Refining a minibinder against a coiled coil protein

The starting design is a 77-residue minibinder whose three helices lie against the helices of its target, a coiled coil domain-containing protein from unclassified Deltaproteobacteria. All structures and outcomes here are model predictions, not laboratory measurements.

Target sequence: MSKPEVHIGKMETQLKQWGAKLDEFVTKAEGVGAEVKEDYCKQIEFLKAKHKVVQTKLDEFKVASGKEWETFKTGVEDTWNDLEVAFKKLTK

Starting design: SDAEELVEAMFDAAFNAVEESPELGDRVLTILIDGLERQVKKNPGSPLITDVLNALLGVFRKMRRLVRQMIKAEANQ

Computed backbone of the complex, before any changes:
């Protein structure tokens, strides 16, 4: 059972959690300081904006060309398969 | 249900890997970046495909740069 709406909200939640993880990491890493933390926060905000652009492009692409969408799907499947093979090695 | 679900799964895998450790995150992001780079090379005449792939690569590359900064910060502690 696929839940696309849950996936969209999950990405936003994961980005928030990533920001919290970076804050925790910077707090524990003495000598990194507020300057490094501020740079990470700026990079997280930029990443959020870029991620939103990807979502918009995917939506527009899907309705623009069914043939090219199927080719894209195959390429994403191939990349995912590479990850699955690597995961088997990484997780034993 | 298709490519969108796989793209979401890729982000999910990257975030979960970073949550386990920045090193694992770096490895997962590298695999994703390498695979998507190969897809760009396979589709040189397809602007719709390459535009989306390059946008994805932009996000994953920035994620990896950030992860590598985490690794450096911890190593210098």
């Amino acid at each position: 059972m696929s839940k696309p709406e849950v996936h969209i909200g999950k990405m936003e939640t994961q980005l928030k959690q990533w920001g919290a993880k970076l804050d925790e990491f910077v707090t524990k890493a003495e000598g990194v300081g507020a300057e490094v933390k501020e740079d990470y926060c700026k990079q997280i905000e930029f990443l959020k904006a870029k991620h939103k652009v990807v979502q918009t492009k995917l939506d527009e692409f899907k309705v623009a060309s069914g043939k090219e969408w199927e080719t894209f799907k195959t390429g994403v499947e191939d990349t995912w398969n590479d990850l699955e093979v690597a995961f088997k090695k990484l997780t034993k | 249900s298709d490519a969108e679900e796989l793209v979401e799964a890729m982000f999910d895998a990257a975030f979960n890997a970073v949550e386990e450790s920045p090193e694992l995150g770096d490895r997962v992001l590298t695999i994703l970046i390498d695979g998507l780079e190969r897809q760009v090379k396979k589709n040189p005449g397809s602007p719709l495909i390459t535009d989306v792939l390059n946008a994805l690569l932009g996000v994953f590359r920035k994620m990896r740069r950030l992860v590598r900064q985490m690794i450096k910060a911890e190593a210098n502690q």

The binder's first helix runs from the target's W69 past W80 to W18. Its second lies along target T79 and L83, and its third follows a largely hydrophobic track from target F72 and F61 to L47 and Y40. Each candidate is made from the best design so far, called the current lead.

The first candidate changes F to N at position 11 and M to W at position 63. Binder F11 touches target M11 and H51, while M63 rests against target W18 and L47. The result is predicted to bind far more weakly, with no reliable placement on the target. Losing an aromatic contact or crowding W18 could each be responsible.

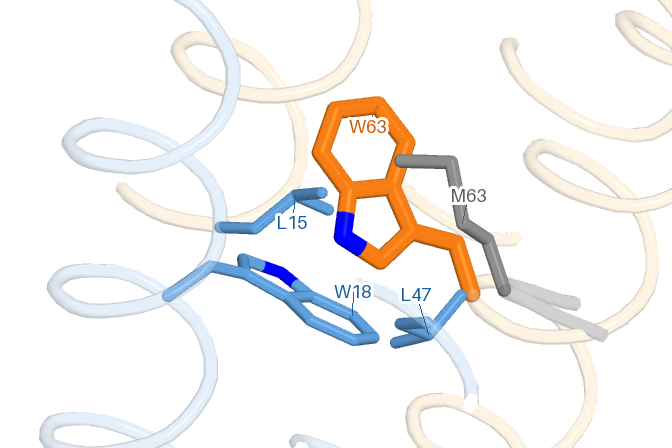
M to W at position 63 near target L15, W18 and L47, with the old side chain gray, the new one orange and target residues blue. Only one of the repeated predictions is pictured each time, with dashes for its possible hydrogen bonds; the description keeps to bonds found in a majority of the models.

Next come S to N at position 46, a loop residue that grazes target E68, and D to L at position 51, which forms a salt bridge with target K57. The modelled interface deteriorates sharply, and the binder's position becomes uncertain. Leucine cannot pair with lysine's charge, which may matter, though the loop substitution could also contribute.

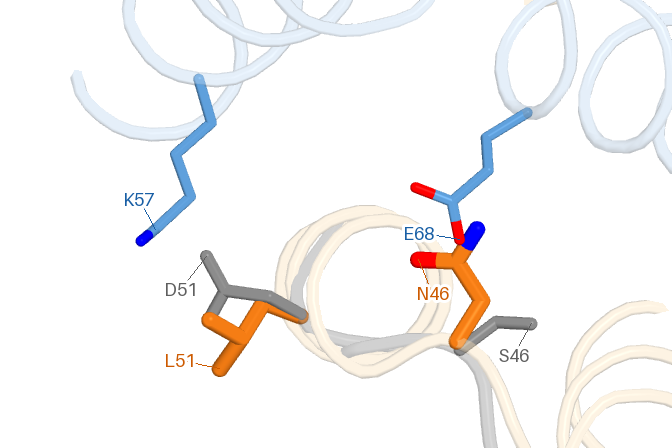
D to L at position 51 and S to N at position 46, overlaid on the earlier pose beside target K57 and E68.

Another candidate takes N to S at position 16, which has no steady target contact, and G to Y at position 35, whose backbone hydrogen bonds to target T79. Predicted binding is much weaker, and no dependable pose emerges. Glycine lets helices approach closely, so a tyrosine ring probably has too little room.

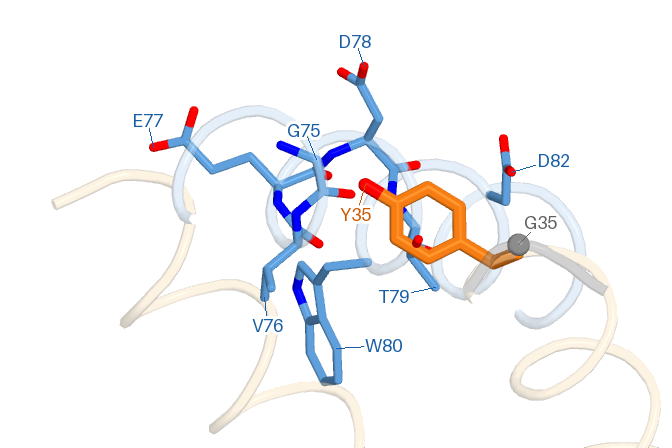
G to Y at position 35, overlaid on the earlier pose near target G75, D78, T79 and D82.

F to M at position 15 is paired with K to P at position 62. The phenylalanine meets target Q14, L15 and W18, and the lysine lies against target F46 and L47. This candidate is predicted to bind more tightly and becomes the current lead. Binder M15 keeps target W18 and reaches K21 and L22, while binder F11 gains target W18 and V54. Flexible methionine may fit this surface better than a rigid ring. Proline keeps the lysine's partners, and although it usually strains a helix, it could share the credit.

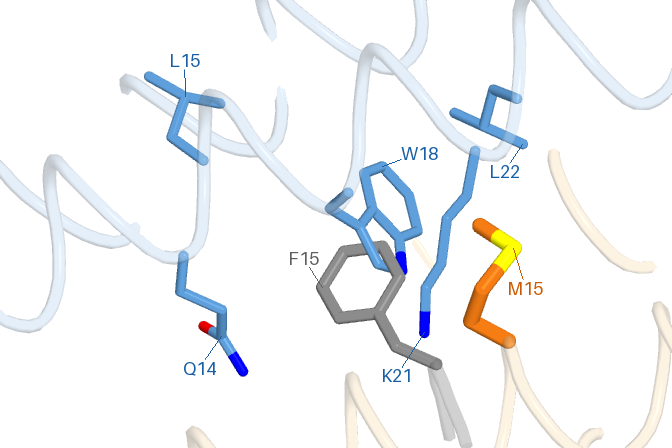
F to M at position 15 among target Q14, L15, W18, K21 and L22.

The following candidate has L to T at position 36, next to target T79, and V to Y at position 52, nestled among target K57, L58, F61 and F72. It is predicted to bind far more weakly and cannot be placed with confidence. Tyrosine may overfill the valine's pocket, while threonine offers less hydrophobic surface than leucine.

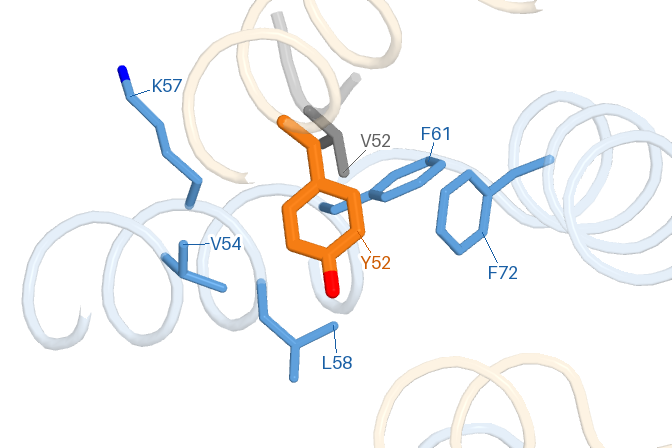
V to Y at position 52 amid target V54, K57, L58, F61 and F72.

In the first helix, A to K at position 9 accompanies V to L at position 18. The alanine touches target W80 and the valine target F25. The modelled interface improves, and both substitutions join the current lead. Each new residue keeps the same partner. Longer side chains plausibly cover those rings better, with lysine using the hydrocarbon stretch below its charged tip, but their separate effects are unknown.

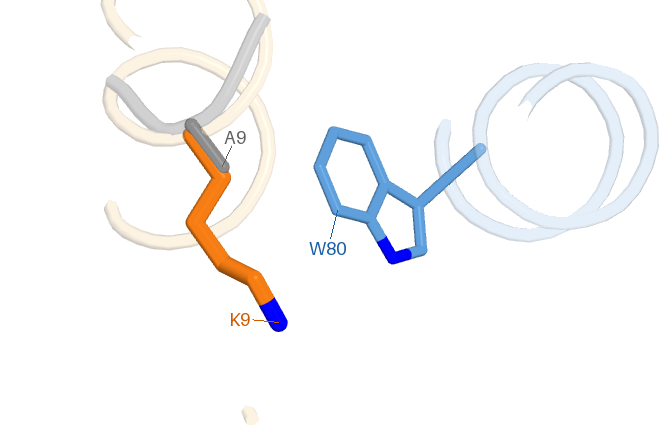
A to K at position 9 beside target W80.

A single substitution, K to R at position 9, revisits the contact with target W80. Predicted binding is about the same, so the current lead keeps lysine. Arginine also lies against the ring, suggesting that either long, positive side chain can serve.

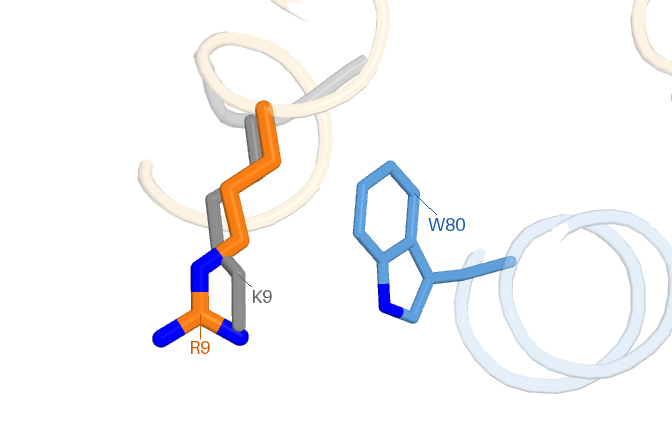
K to R at position 9 beside target W80.

M to F at position 15 now comes with V to S at position 59. The methionine spans target W18, K21, L22 and F25, and the valine meets target W18 and K50. The modelled interface deteriorates. Phenylalanine keeps W18 but shifts toward target M11, Q14 and L15, while serine only brushes its neighbors. This fits a preference for methionine at 15, though the lost valine contacts could explain it too.

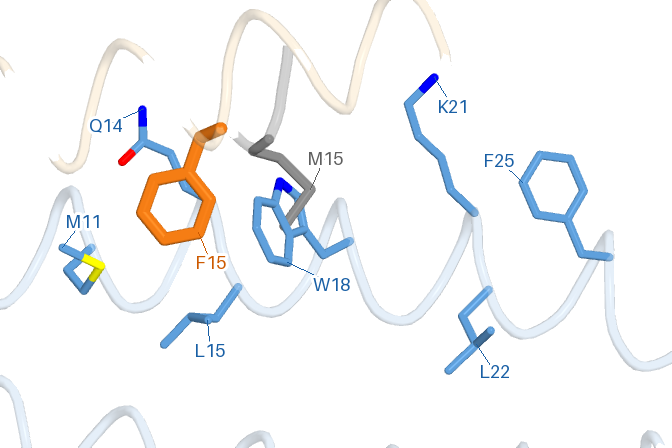
M to F at position 15 with target M11, Q14, L15, W18, K21, L22 and F25.

The next pair is L to F at position 32, against target L83, and L to F at position 48, against target F61, A64 and E68. The candidate is predicted to bind more weakly. Binder F32 adds target W80, but F48 loses target A64, and the hydrogen bond from binder G35 to target T79 disappears. The larger rings may push the helices apart.

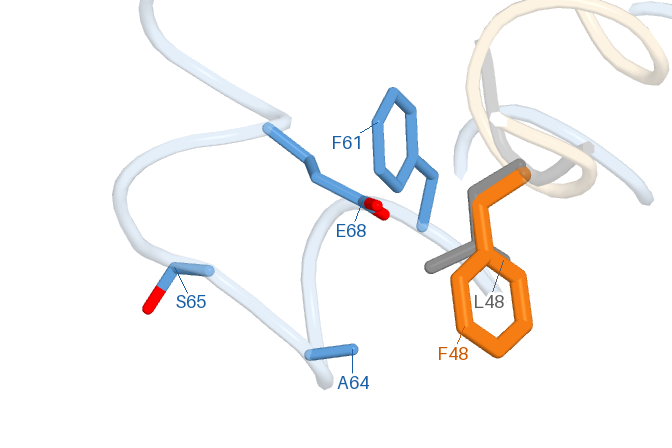
L to F at position 48 near target F61, A64, S65 and E68.

F to V at position 11 and V to F at position 59 move a ring between helices. Binder F11 reaches target M11, Q14, W18, H51 and V54, while V59 touches target W18 and K50. Weaker binding is predicted. The new F59 meets target M11, L47, K50 and H51, but V11 merely skims H51. Neither position now touches target W18, so the relocated ring seems a poor replacement.

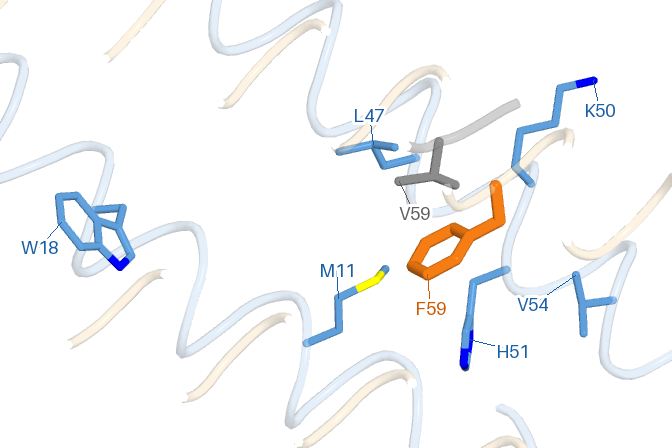
V to F at position 59 among target M11, W18, L47, K50, H51 and V54.

Then come D to E at position 2, which hydrogen bonds to target W69, and I to L at position 31, which touches target D82 and L83. The modelled interface deteriorates. Binder E2 trades the hydrogen bond for a salt bridge with target K73, and L31 exchanges target D82 for A86. Even chemically similar residues can redirect contacts, and the lost bond to W69 may be the cost here.

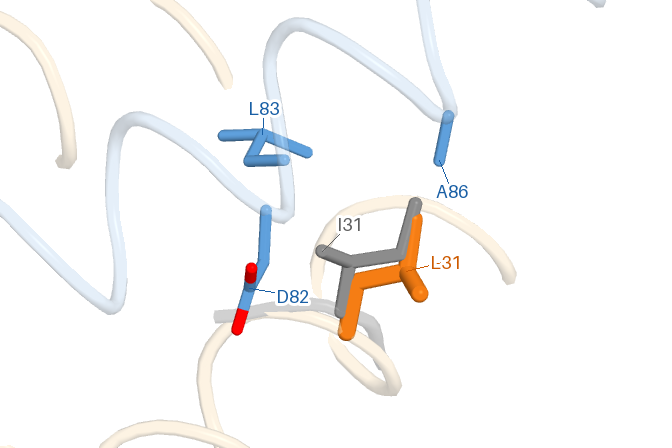
I to L at position 31 beside target D82, L83 and A86.

P to K at position 22 alters a residue in the second helix that has no consistent contact with the target. This candidate is predicted to bind more tightly and takes over as the current lead. The lysine reaches target F25, as does binder M70, and binder L66 gains target I44. Here the gain belongs to one substitution, probably through fuller coverage of F25, though removing proline may also let the helix adjust.

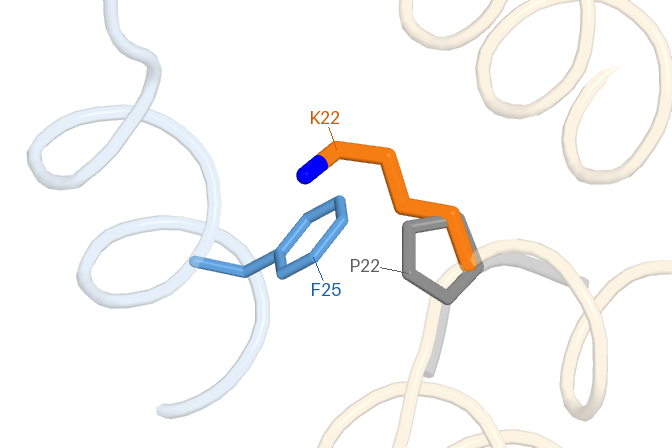
P to K at position 22 beside target F25.

A to M at position 3 is combined with K to I at position 22. The alanine sits against target W69, F72 and K73, and the lysine against target F25. Predicted binding weakens greatly. Isoleucine still touches F25, while methionine extends to target L58 and F61, and binder G35 and L36 both lose target T79. Methionine may act as a wedge, although isoleucine's part cannot be separated out.

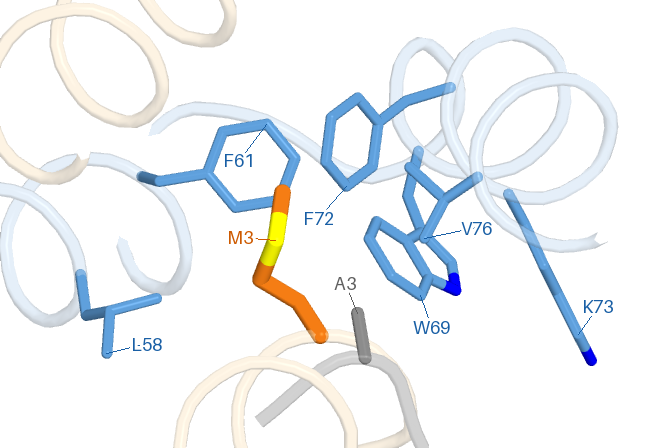
A to M at position 3 among target L58, F61, W69, F72, K73 and V76.

In the second helix, R to F at position 27 joins Q to H at position 39. The arginine hardly reaches target L90, and the glutamine rests on target G75. The modelled interface deteriorates badly. Binder F27 meets target A86 and L90, and H39 adds a hydrogen bond to the backbone of target T71. However, binder G35 and L36 lose target T79, and I49 loses target F72. The new contacts may come at the expense of closer packing nearby.

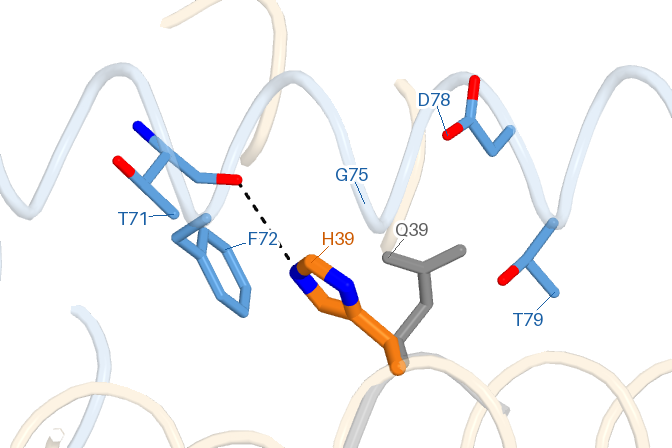
Q to H at position 39 near target T71, F72, G75, D78 and T79.

Another candidate carries I to E at position 31 and L to M at position 48. The isoleucine touches target D82, L83 and A86, and the leucine target F61, A64 and E68. Predicted binding is essentially unchanged, and the current lead stays. Binder E31 retains only target L83, while M48 meets target F61 and S65. New contacts from binder E8 and F11 to target M11 may offset the losses.

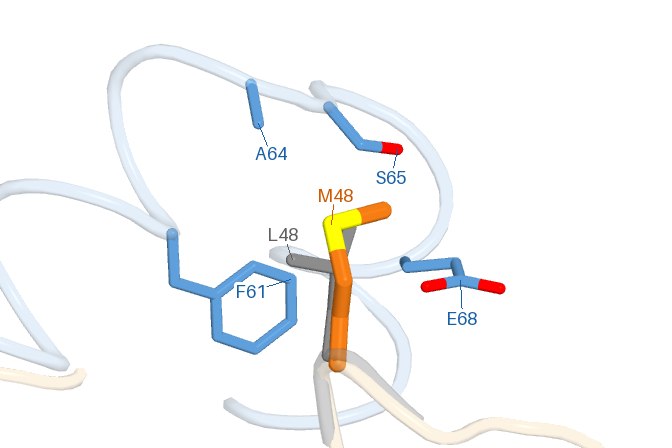
L to M at position 48 near target F61, A64, S65 and E68.

D to W at position 2 comes with L to W at position 18. The aspartate forms a salt bridge with target K62 and a hydrogen bond to W69, and the leucine touches target F25. This candidate is predicted to bind much more weakly. Binder W2 lies on target W69 and K73 without either polar link, and binder W18 contacts target L22 and F25. Binder A3, E4 and L6 all lose contacts, suggesting that the added bulk unseats the start of the first helix.

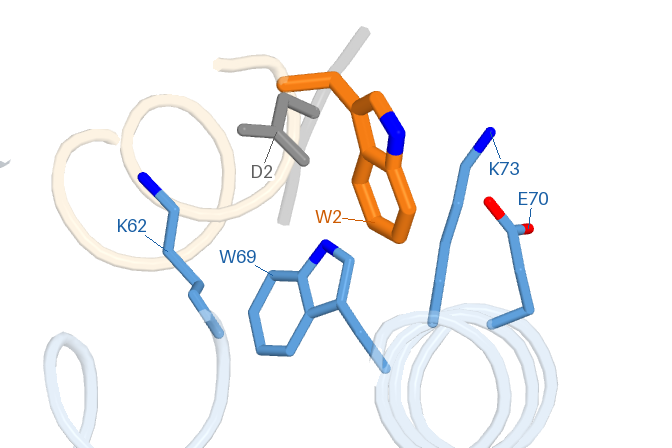
D to W at position 2 beside target K62, W69, E70 and K73.

The best design overall carries A to K at position 9, F to M at position 15, V to L at position 18, P to K at position 22 and K to P at position 62. It is predicted to bind far more tightly than the start, with a confidently modelled interface.

Final design: SDAEELVEKMFDAAMNALEESKELGDRVLTILIDGLERQVKKNPGSPLITDVLNALLGVFRPMRRLVRQMIKAEANQ

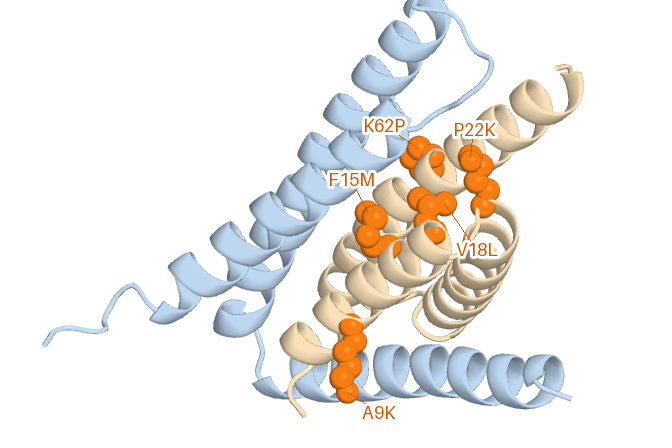
The whole final complex, with the target pale blue, the binder pale orange and side chains that differ from the start as orange spheres.

Against this target, the predictions favor covering its aromatic residues with mostly long, flexible side chains: lysine or arginine at binder position 9 for W80, methionine at 15 for W18, and leucine at 18 with lysine at 22 for F25. Only the gain at 22 is isolated by a single substitution. They also favor keeping the binder's aromatic F11, its hydrophobic V52, V59 and M63, and the polar links from its D2 to target K62 and W69.

The main thing to avoid appears to be bulk where the fit is already close, at binder positions 3, 35 and 52, along with shrinking the hydrophobic residues at 11 and 59, although these lessons all come from paired substitutions. The predictions also favor keeping binder G35 and L36 snug against target T79, since several candidates that disturb this patch fare worse despite new contacts elsewhere.